# Changing a minibinder against dephospho-CoA kinase, one residue at a time

Our target is dephospho-CoA kinase from Tissierellia: MKSRVVGITGSIATGKSTVTDILKDLGYNVIDADKIAHQLMKVGNENYDAIVSYFGDKILNPDKSINRKKLGNIVFNDKKQLNKLNNLTHDNIFNKIKENIEFYKNEIIFVDIPLLIELKIKGALSIEFDEIWLVYVDRQIQIERLAKRNNISYDEAEKLVNTQINIDDKVQYCDFILDNSKDIDYVKKQIIEKMRTL

We start from this 84-residue minibinder: MELTKEQKQERLRKLYRKILKENYGEDVTADDDTVDLIIEIFAFLIIMLGGPDYFGEDPDEELAGKTPYDKVEVDENKKIVIKQ

Here is the predicted structure of the unmutated complex.
Amino acid sequence: MKSRVVGITGSIATGKSTVTDILKDLGYNVIDADKIAHQLMKVGNENYDAIVSYFGDKILNPDKSINRKKLGNIVFNDKKQLNKLNNLTHDNIFNKIKENIEFYKNEIIFVDIPLLIELKIKGALSIEFDEIWLVYVDRQIQIERLAKRNNISYDEAEKLVNTQINIDDKVQYCDFILDNSKDIDYVKKQIIEKMRTL
Amino acid sequence: MELTKEQKQERLRKLYRKILKENYGEDVTADDDTVDLIIEIFAFLIIMLGGPDYFGEDPDEELAGKTPYDKVEVDENKKIVIKQ
Repeated sequence: MKSRVVGITGSIATGKSTVTDILKDLGYNVIDADKIAHQLMKVGNENYDAIVSYFGDKILNPDKSINRKKLGNIVFNDKKQLNKLNNLTHDNIFNKIKENIEFYKNEIIFVDIPLLIELKIKGALSIEFDEIWLVYVDRQIQIERLAKRNNISYDEAEKLVNTQINIDDKVQYCDFILDNSKDIDYVKKQIIEKMRTL
Repeated sequence: MELTKEQKQERLRKLYRKILKENYGEDVTADDDTVDLIIEIFAFLIIMLGGPDYFGEDPDEELAGKTPYDKVEVDENKKIVIKQ
């Protein structure tokens, strides 16, 4: 097997979930780092325990779930608390991803990690990927799709897209550019052809 | 030959400075601490909101569309500052 661990990334409104859904439908396993992050934030899980131990009950809802708005208000006003929160939570997420990768050790595994390119740039990516795929649409399509998805104006969507690293600046860090500007059959064709070279 | 950790962080800062110039004007400046704070806020928003890409498809309405730039101001000297 030439490539086993494949990172998948994109940007706002590039349709990364369409690509990962197609991979699952084709029978591949996909580790979803966002779902892991959500799971670890639930009552009784590693990040929940770490956050509540450090910040206390003041950041909880009545049902004992973490109140994300209260937590955000604390950390956005205090750089030291923000750094502490990020340090408390990131290692647990990556350790869980690594456990899932090991569980599938004899299979090709796709890993969807938020901030994959940012972590790669700063040398903080603790997972070794054999390949990194970029789910790509041009910036105009990002804006149009975001506007429709969020029911906002083109100008509002453009402002949100412009808050992120330009997708064209991510291309140099990726091994395969997967075009999601057309229909689902075009995405499937690209995946099937690419899988022949893995 | 391999870049140092600080050299790698500087590459990331350059990308975020490009974002700031695109949004606030080509003549704006930001010091390293301000840029690093913006980067850390992005990390928090993605981890805590748990959506695909930052701001996700399914954050609650109160956090939808939030960015670290919501607290960004440009002072009299064209310097980017984070409002408390």

Let's look at the site. The binder's first helix lies across target I121, K122 and the stretch from N162 to D169. Its second helix meets a largely hydrophobic surface that includes target F76, L82, I93 and L115. A long binder loop then passes target I12, R68, K69, R149 and T163.

Whatever I say about structure or binding comes from a computer prediction, with no laboratory measurement behind it. Each candidate makes one change to the best binder so far, which I call the template.

## P52K

We begin in the long loop with P52K, which is inferior by the score. The proline only grazes target D34, and the lysine does no more than graze target D32 and D34. Contacts shift elsewhere: binder D53 gains a salt bridge to target R68, while binder I46 leaves target P114. Proline restricts the backbone, so removing it may unsettle the loop. We keep P52.

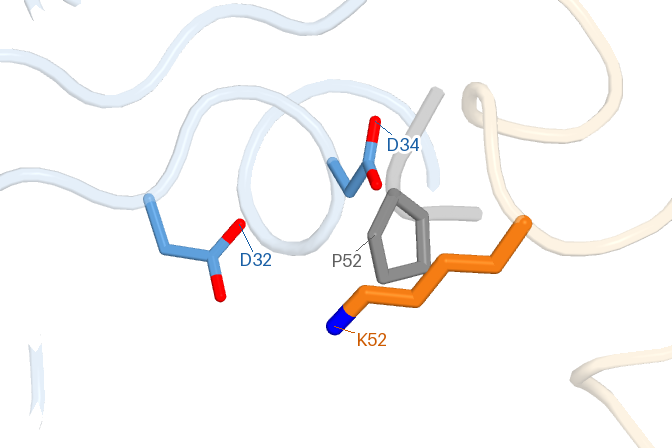
P52K beside target D32 and D34, with the old side chain gray, the new one orange and the target's residues blue. Dashes in these pictures mark polar contacts in a single prediction; the discussion ignores those that don't recur across predictions.

## I46A

I46A, in the second helix, is inferior to the template. Isoleucine rests against target P114 and L115, whereas alanine reaches only L115. The likely cost is a hydrophobic patch left partly uncovered, and the isoleucine stays.

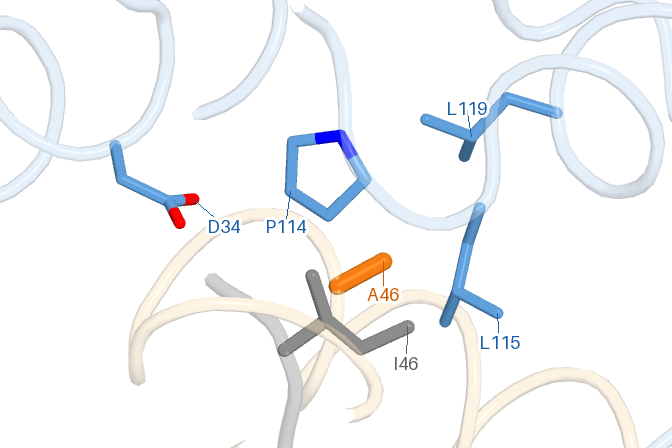
I46A with target D34, P114, L115 and L119.

## E62F

Back in the loop, E62F is far inferior by the score. The glutamate lies against target K69, a natural partner for an acid. With phenylalanine, the binder cannot be placed reliably, so I have no new contacts to describe. An oily ring may be a poor fit for this charged spot, and the change is dropped.

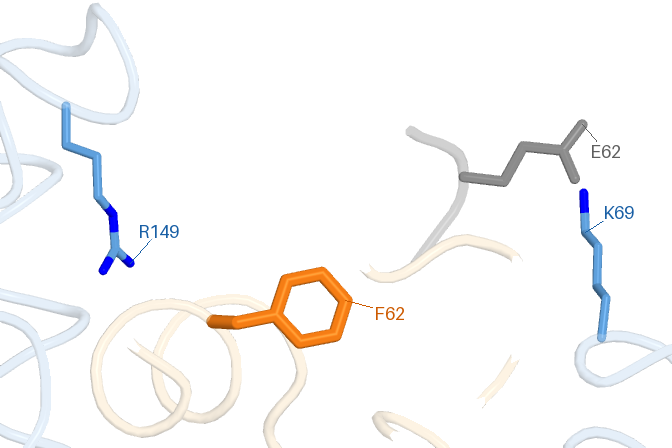
E62F laid onto the template's pose, near target K69 and R149.

## P52R

The score ranks P52R as inferior. Where proline hardly reaches the target, arginine forms salt bridges with target D32 and D34, and its backbone hydrogen bonds to D34. Yet binder K8, L12 and I46 lose their respective contacts with target K122, E118 and P114, just as they do with lysine. Both results suggest that proline's hold on the loop's shape is worth more than a matching charge, and P52 remains.

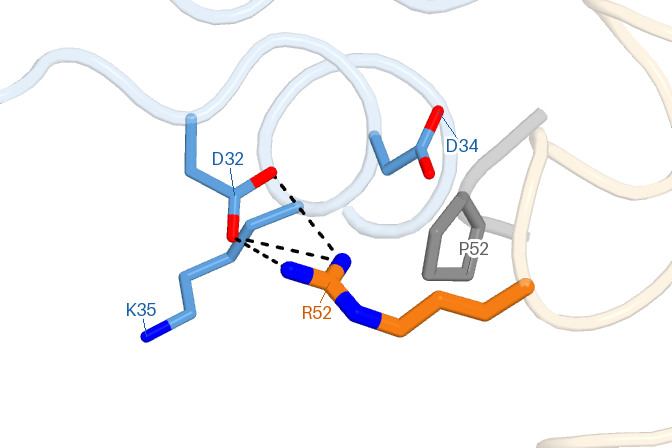
P52R with target D32, D34 and K35.

## F55E

The loop change F55E is superior by the score and becomes the template. Phenylalanine only brushes target Q164, and glutamate has no lasting partner in this candidate. The gains are next door: binder P52 settles against target I12, binder D53 hydrogen bonds to the backbone of target A13, and binder Y54 meets target D34. My reading is that trading a little-used ring for a water-friendly side chain lets the loop sit better.

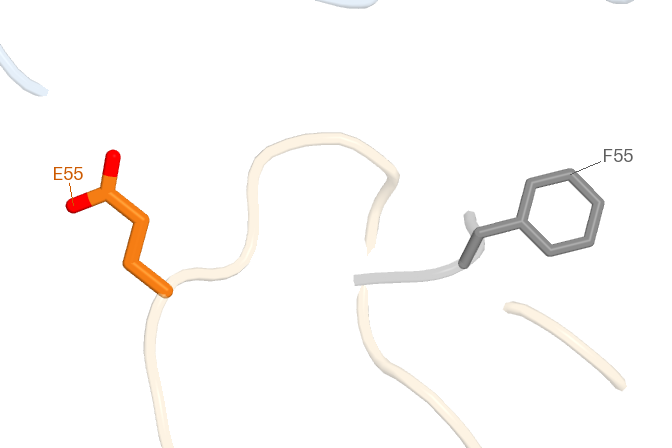
F55E, with the old binder laid onto the new pose and no target residue near enough to draw.

## L15R

With L15R, in the first helix, we get a far inferior candidate. Leucine sits against target I165 and D169, while the arginine version yields no trustworthy arrangement of the complex. You might expect arginine to pair with that aspartate, but the position seems to need compact hydrophobic packing. We hold on to leucine.

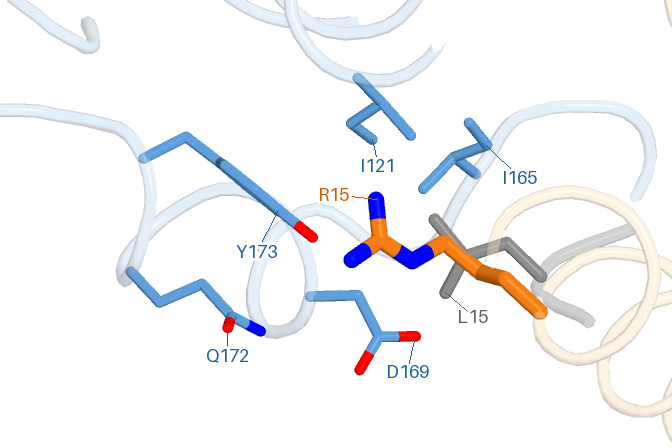
L15R laid onto the template's pose, among target I121, I165, D169, Q172 and Y173.

## K71Y

K71Y, a loop change, proves superior. Lysine has no stable contact here, but tyrosine lies against target F76, and binder T67 also picks up target T163. An aromatic ring plausibly extends the hydrophobic cover that the second helix gives target F76. The template now carries F55E/K71Y.

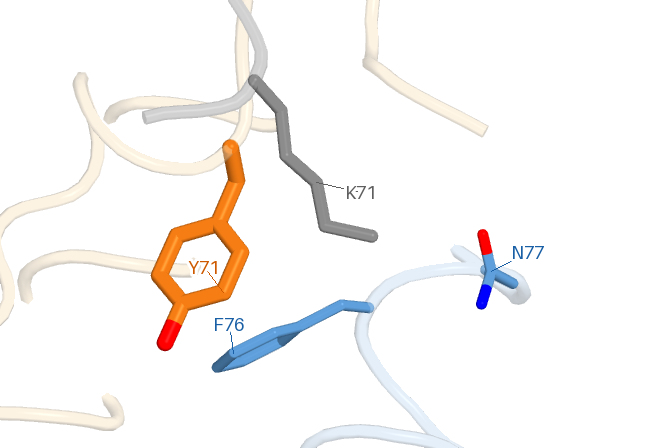
K71Y beside target F76 and N77.

## Y16R

In the first helix, Y16R comes out about level by the score. Tyrosine's packing against target I165 gives way to a hydrogen bond from arginine to the backbone of target T163. Nearby, binder I19 exchanges target T163 and Q164 for N162. Gains and losses appear to cancel, and we stay with tyrosine.

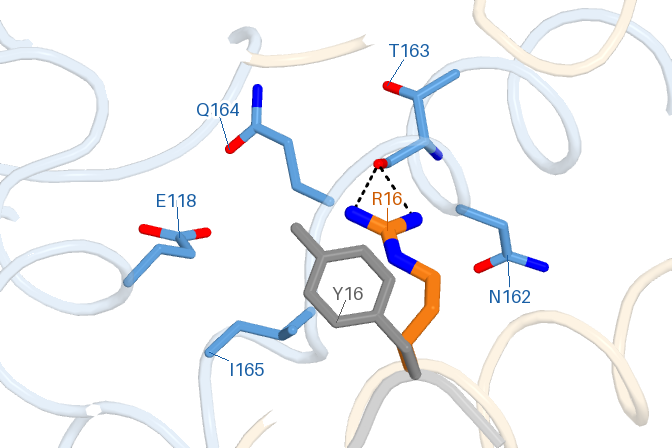
Y16R with target E118 and the stretch from N162 to I165.

## A43V

A43V leaves the score essentially unchanged. Alanine, in the second helix, just reaches target N86 and L115, and the larger valine makes fuller contact with both. There seems to be room for it, but more contact brings no predicted benefit, so the template keeps alanine.

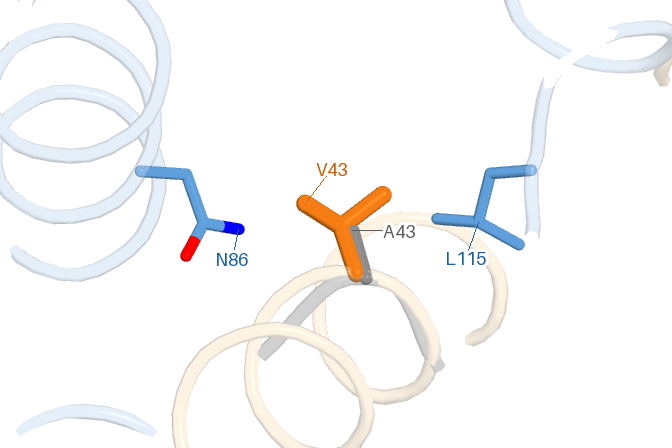
A43V with target N86 and L115.

## K8L

Near the start of the first helix, K8L is inferior. The lysine lies along target K122, while leucine loses that contact and only skims target I121. Binder R11 also loses a hydrogen bond to target Y173. Two lysines can touch through their hydrocarbon stems despite their like charges, so reach may be what matters here. K8 stays.

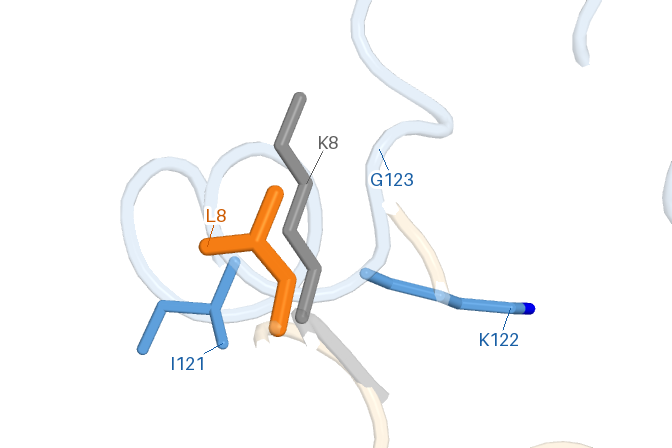
K8L near target I121, K122 and G123.

## D53V

By the score, the loop change D53V is inferior. Aspartate does several jobs: it touches target I12, hydrogen bonds to the backbone of target A13 and forms a salt bridge with target R149. Valine keeps only a faint contact with I12, and binder G51 and P52 lose contacts too. The carboxylate probably anchors this part of the loop, and we retain it.

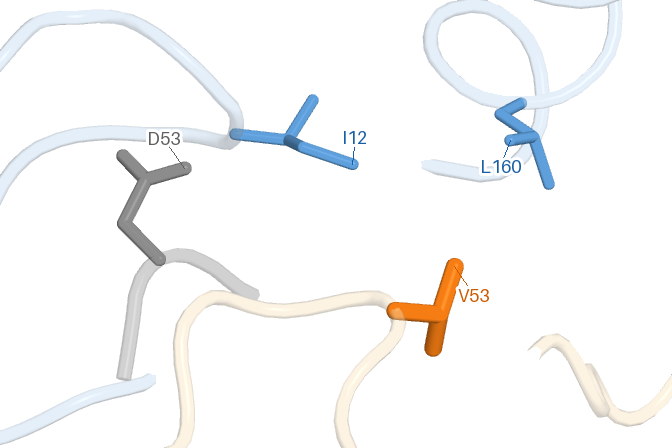
D53V near target I12 and L160, with the old binder laid onto the new pose.

## D60S

D60S roughly ties with the template. Both aspartate and serine lie against target R68, which suggests that this loop position can do without its charge. The change is not carried forward.

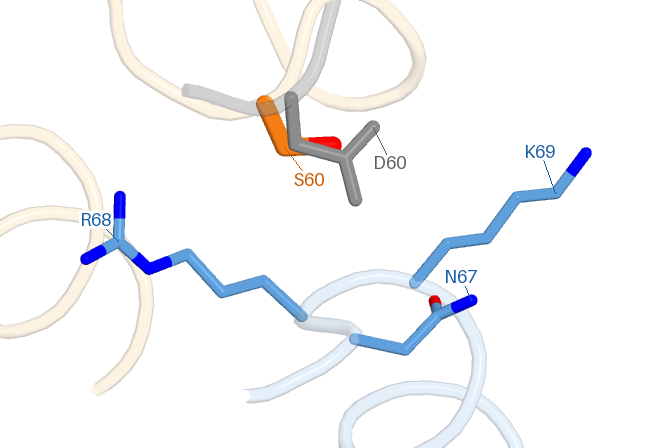
D60S with target N67, R68 and K69.

## K83I

At the binder's C-terminal end, K83I is neither superior nor inferior to any clear degree. Either side chain makes only glancing contact with target N77, so there is probably little to gain or lose. The lysine remains.

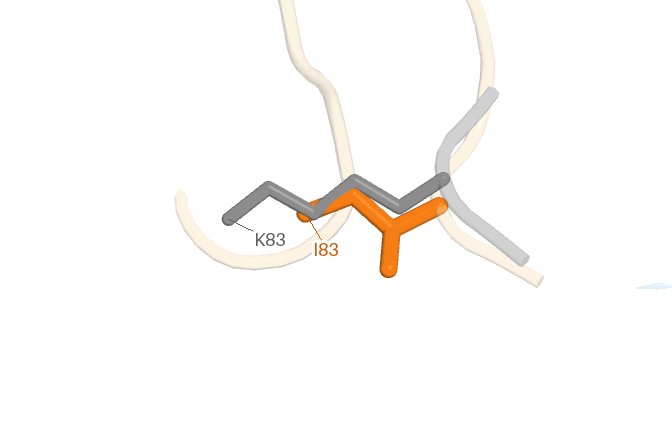
K83I, with no target residue close enough to be shown.

## Y54L

Y54L gives us an inferior candidate. From the loop, tyrosine leans on target D34 and H38, whereas leucine finds no consistent partner. Binder G51 also loses its backbone hydrogen bond to target D34, and binder P52 comes off target I12. The long, flat side chain may help seat its neighbours, and it stays in the template.

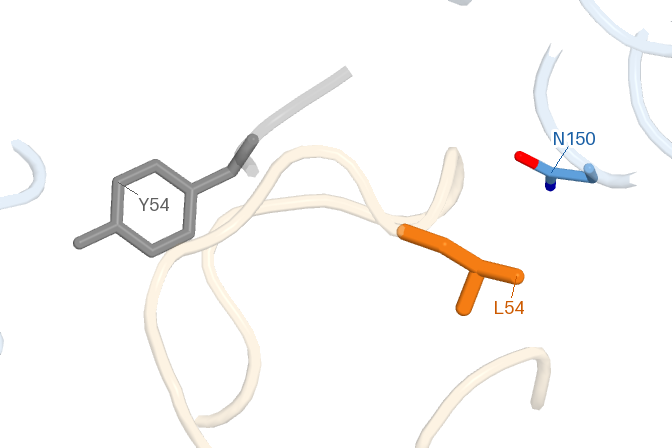
Y54L near target N150, with the old binder laid onto the new pose.

## M48R

At the end of the second helix, M48R is far inferior by the score. Methionine fits against target M41 and R68, and its backbone hydrogen bonds to R68. Arginine instead hydrogen bonds to target N86 and H90, while binder F44 loses target G72 and V75 and binder I47 loses target T89. Accommodating the charge apparently disturbs the helix's packing, so we keep methionine.

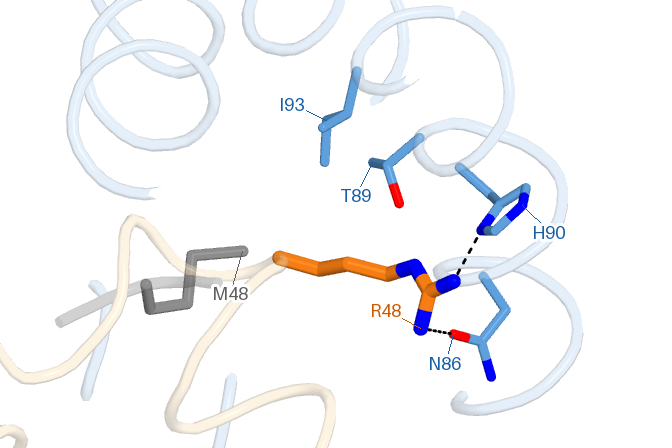
M48R with target N86, T89, H90 and I93, the old binder laid onto the new pose.

## Y69L

Y69L, in the loop, ranks as superior. Tyrosine touches target T163 and hydrogen bonds to its backbone. Leucine keeps the touch and gives up the bond, so the contacts don't explain the improvement. Our template becomes F55E/Y69L/K71Y.

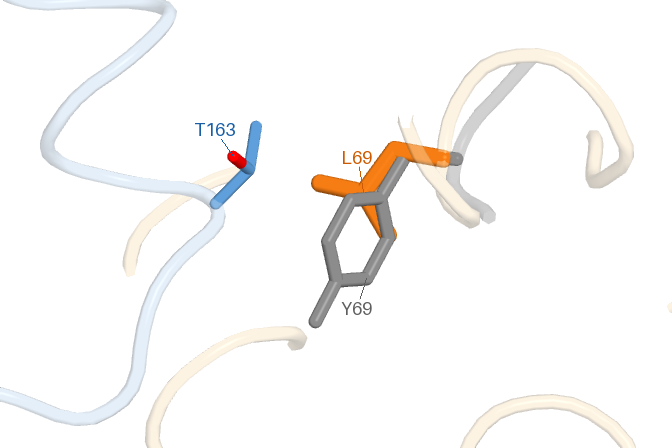
Y69L beside target T163.

## L49G

Just past the second helix, L49G is superior by the score, and we take it. Leucine has no regular target contact, and glycine merely brushes target R68. Further along, the backbone of binder P52 now hydrogen bonds to target R149, and binder E55 gains a salt bridge to that arginine and a hydrogen bond to target S17. In exchange, binder I47 leaves target N86, and binder G51 loses its bond to target D34. Glycine may allow a turn that brings the loop to its new partners.

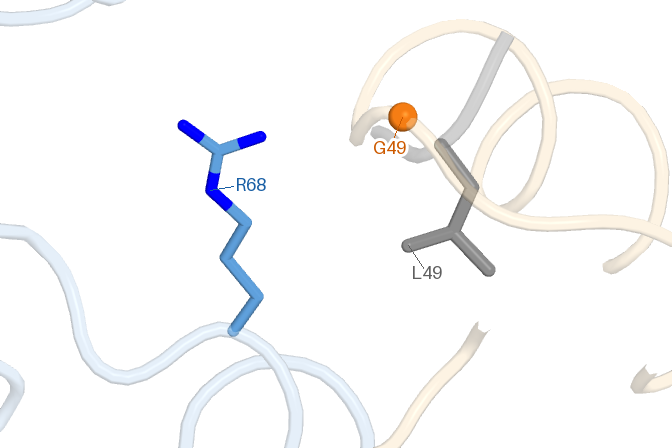
L49G beside target R68.

## L49G/F55E/Y69L/K71Y

The best design overall combines these four changes. It is far superior to the start by the score, and its interface is predicted with confidence.

Here is its sequence: MELTKEQKQERLRKLYRKILKENYGEDVTADDDTVDLIIEIFAFLIIMGGGPDYEGEDPDEELAGKTPLDYVEVDENKKIVIKQ

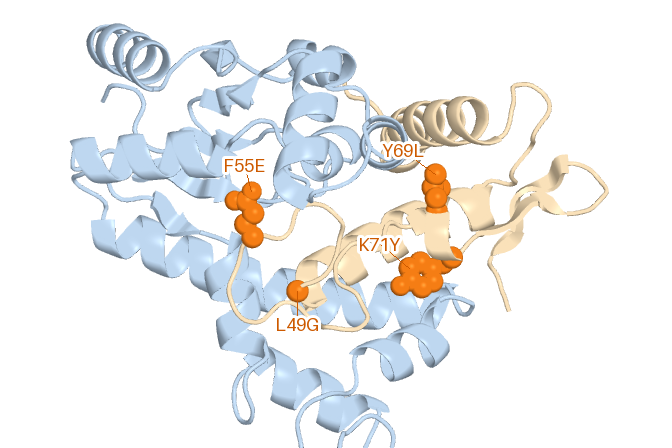
The whole complex, with the target pale blue, the binder pale orange and the changes L49G/F55E/Y69L/K71Y as orange spheres.

So what does this target want? Along the helices, the predictions favor hydrophobic packing: binder L15 against target I165, binder I46 against target P114 and L115, and binder M48 against target M41. Binder F44 also sits in a broad hydrophobic patch around target V75 and F76, though no candidate tests it. Around this core, the favored binder residues are lysine at 8, leucine at 69 and an aromatic ring at 71 to meet target F76.

In the loop, the predictions favor glycine at 49 and proline at 52, probably for shape, and tyrosine at 54. They also favor acids at 53 and 55, which in the final model share target R149 and hydrogen bond to target A13 and S17, respectively.

They argue most strongly against arginine at binder positions 15 and 48 and phenylalanine in place of binder E62. Trimming binder I46, removing the acid at 53 or putting a basic residue at 52 costs less, but still costs. Extra salt bridges or hydrogen bonds are no guarantee of better predicted binding when the packing elsewhere suffers.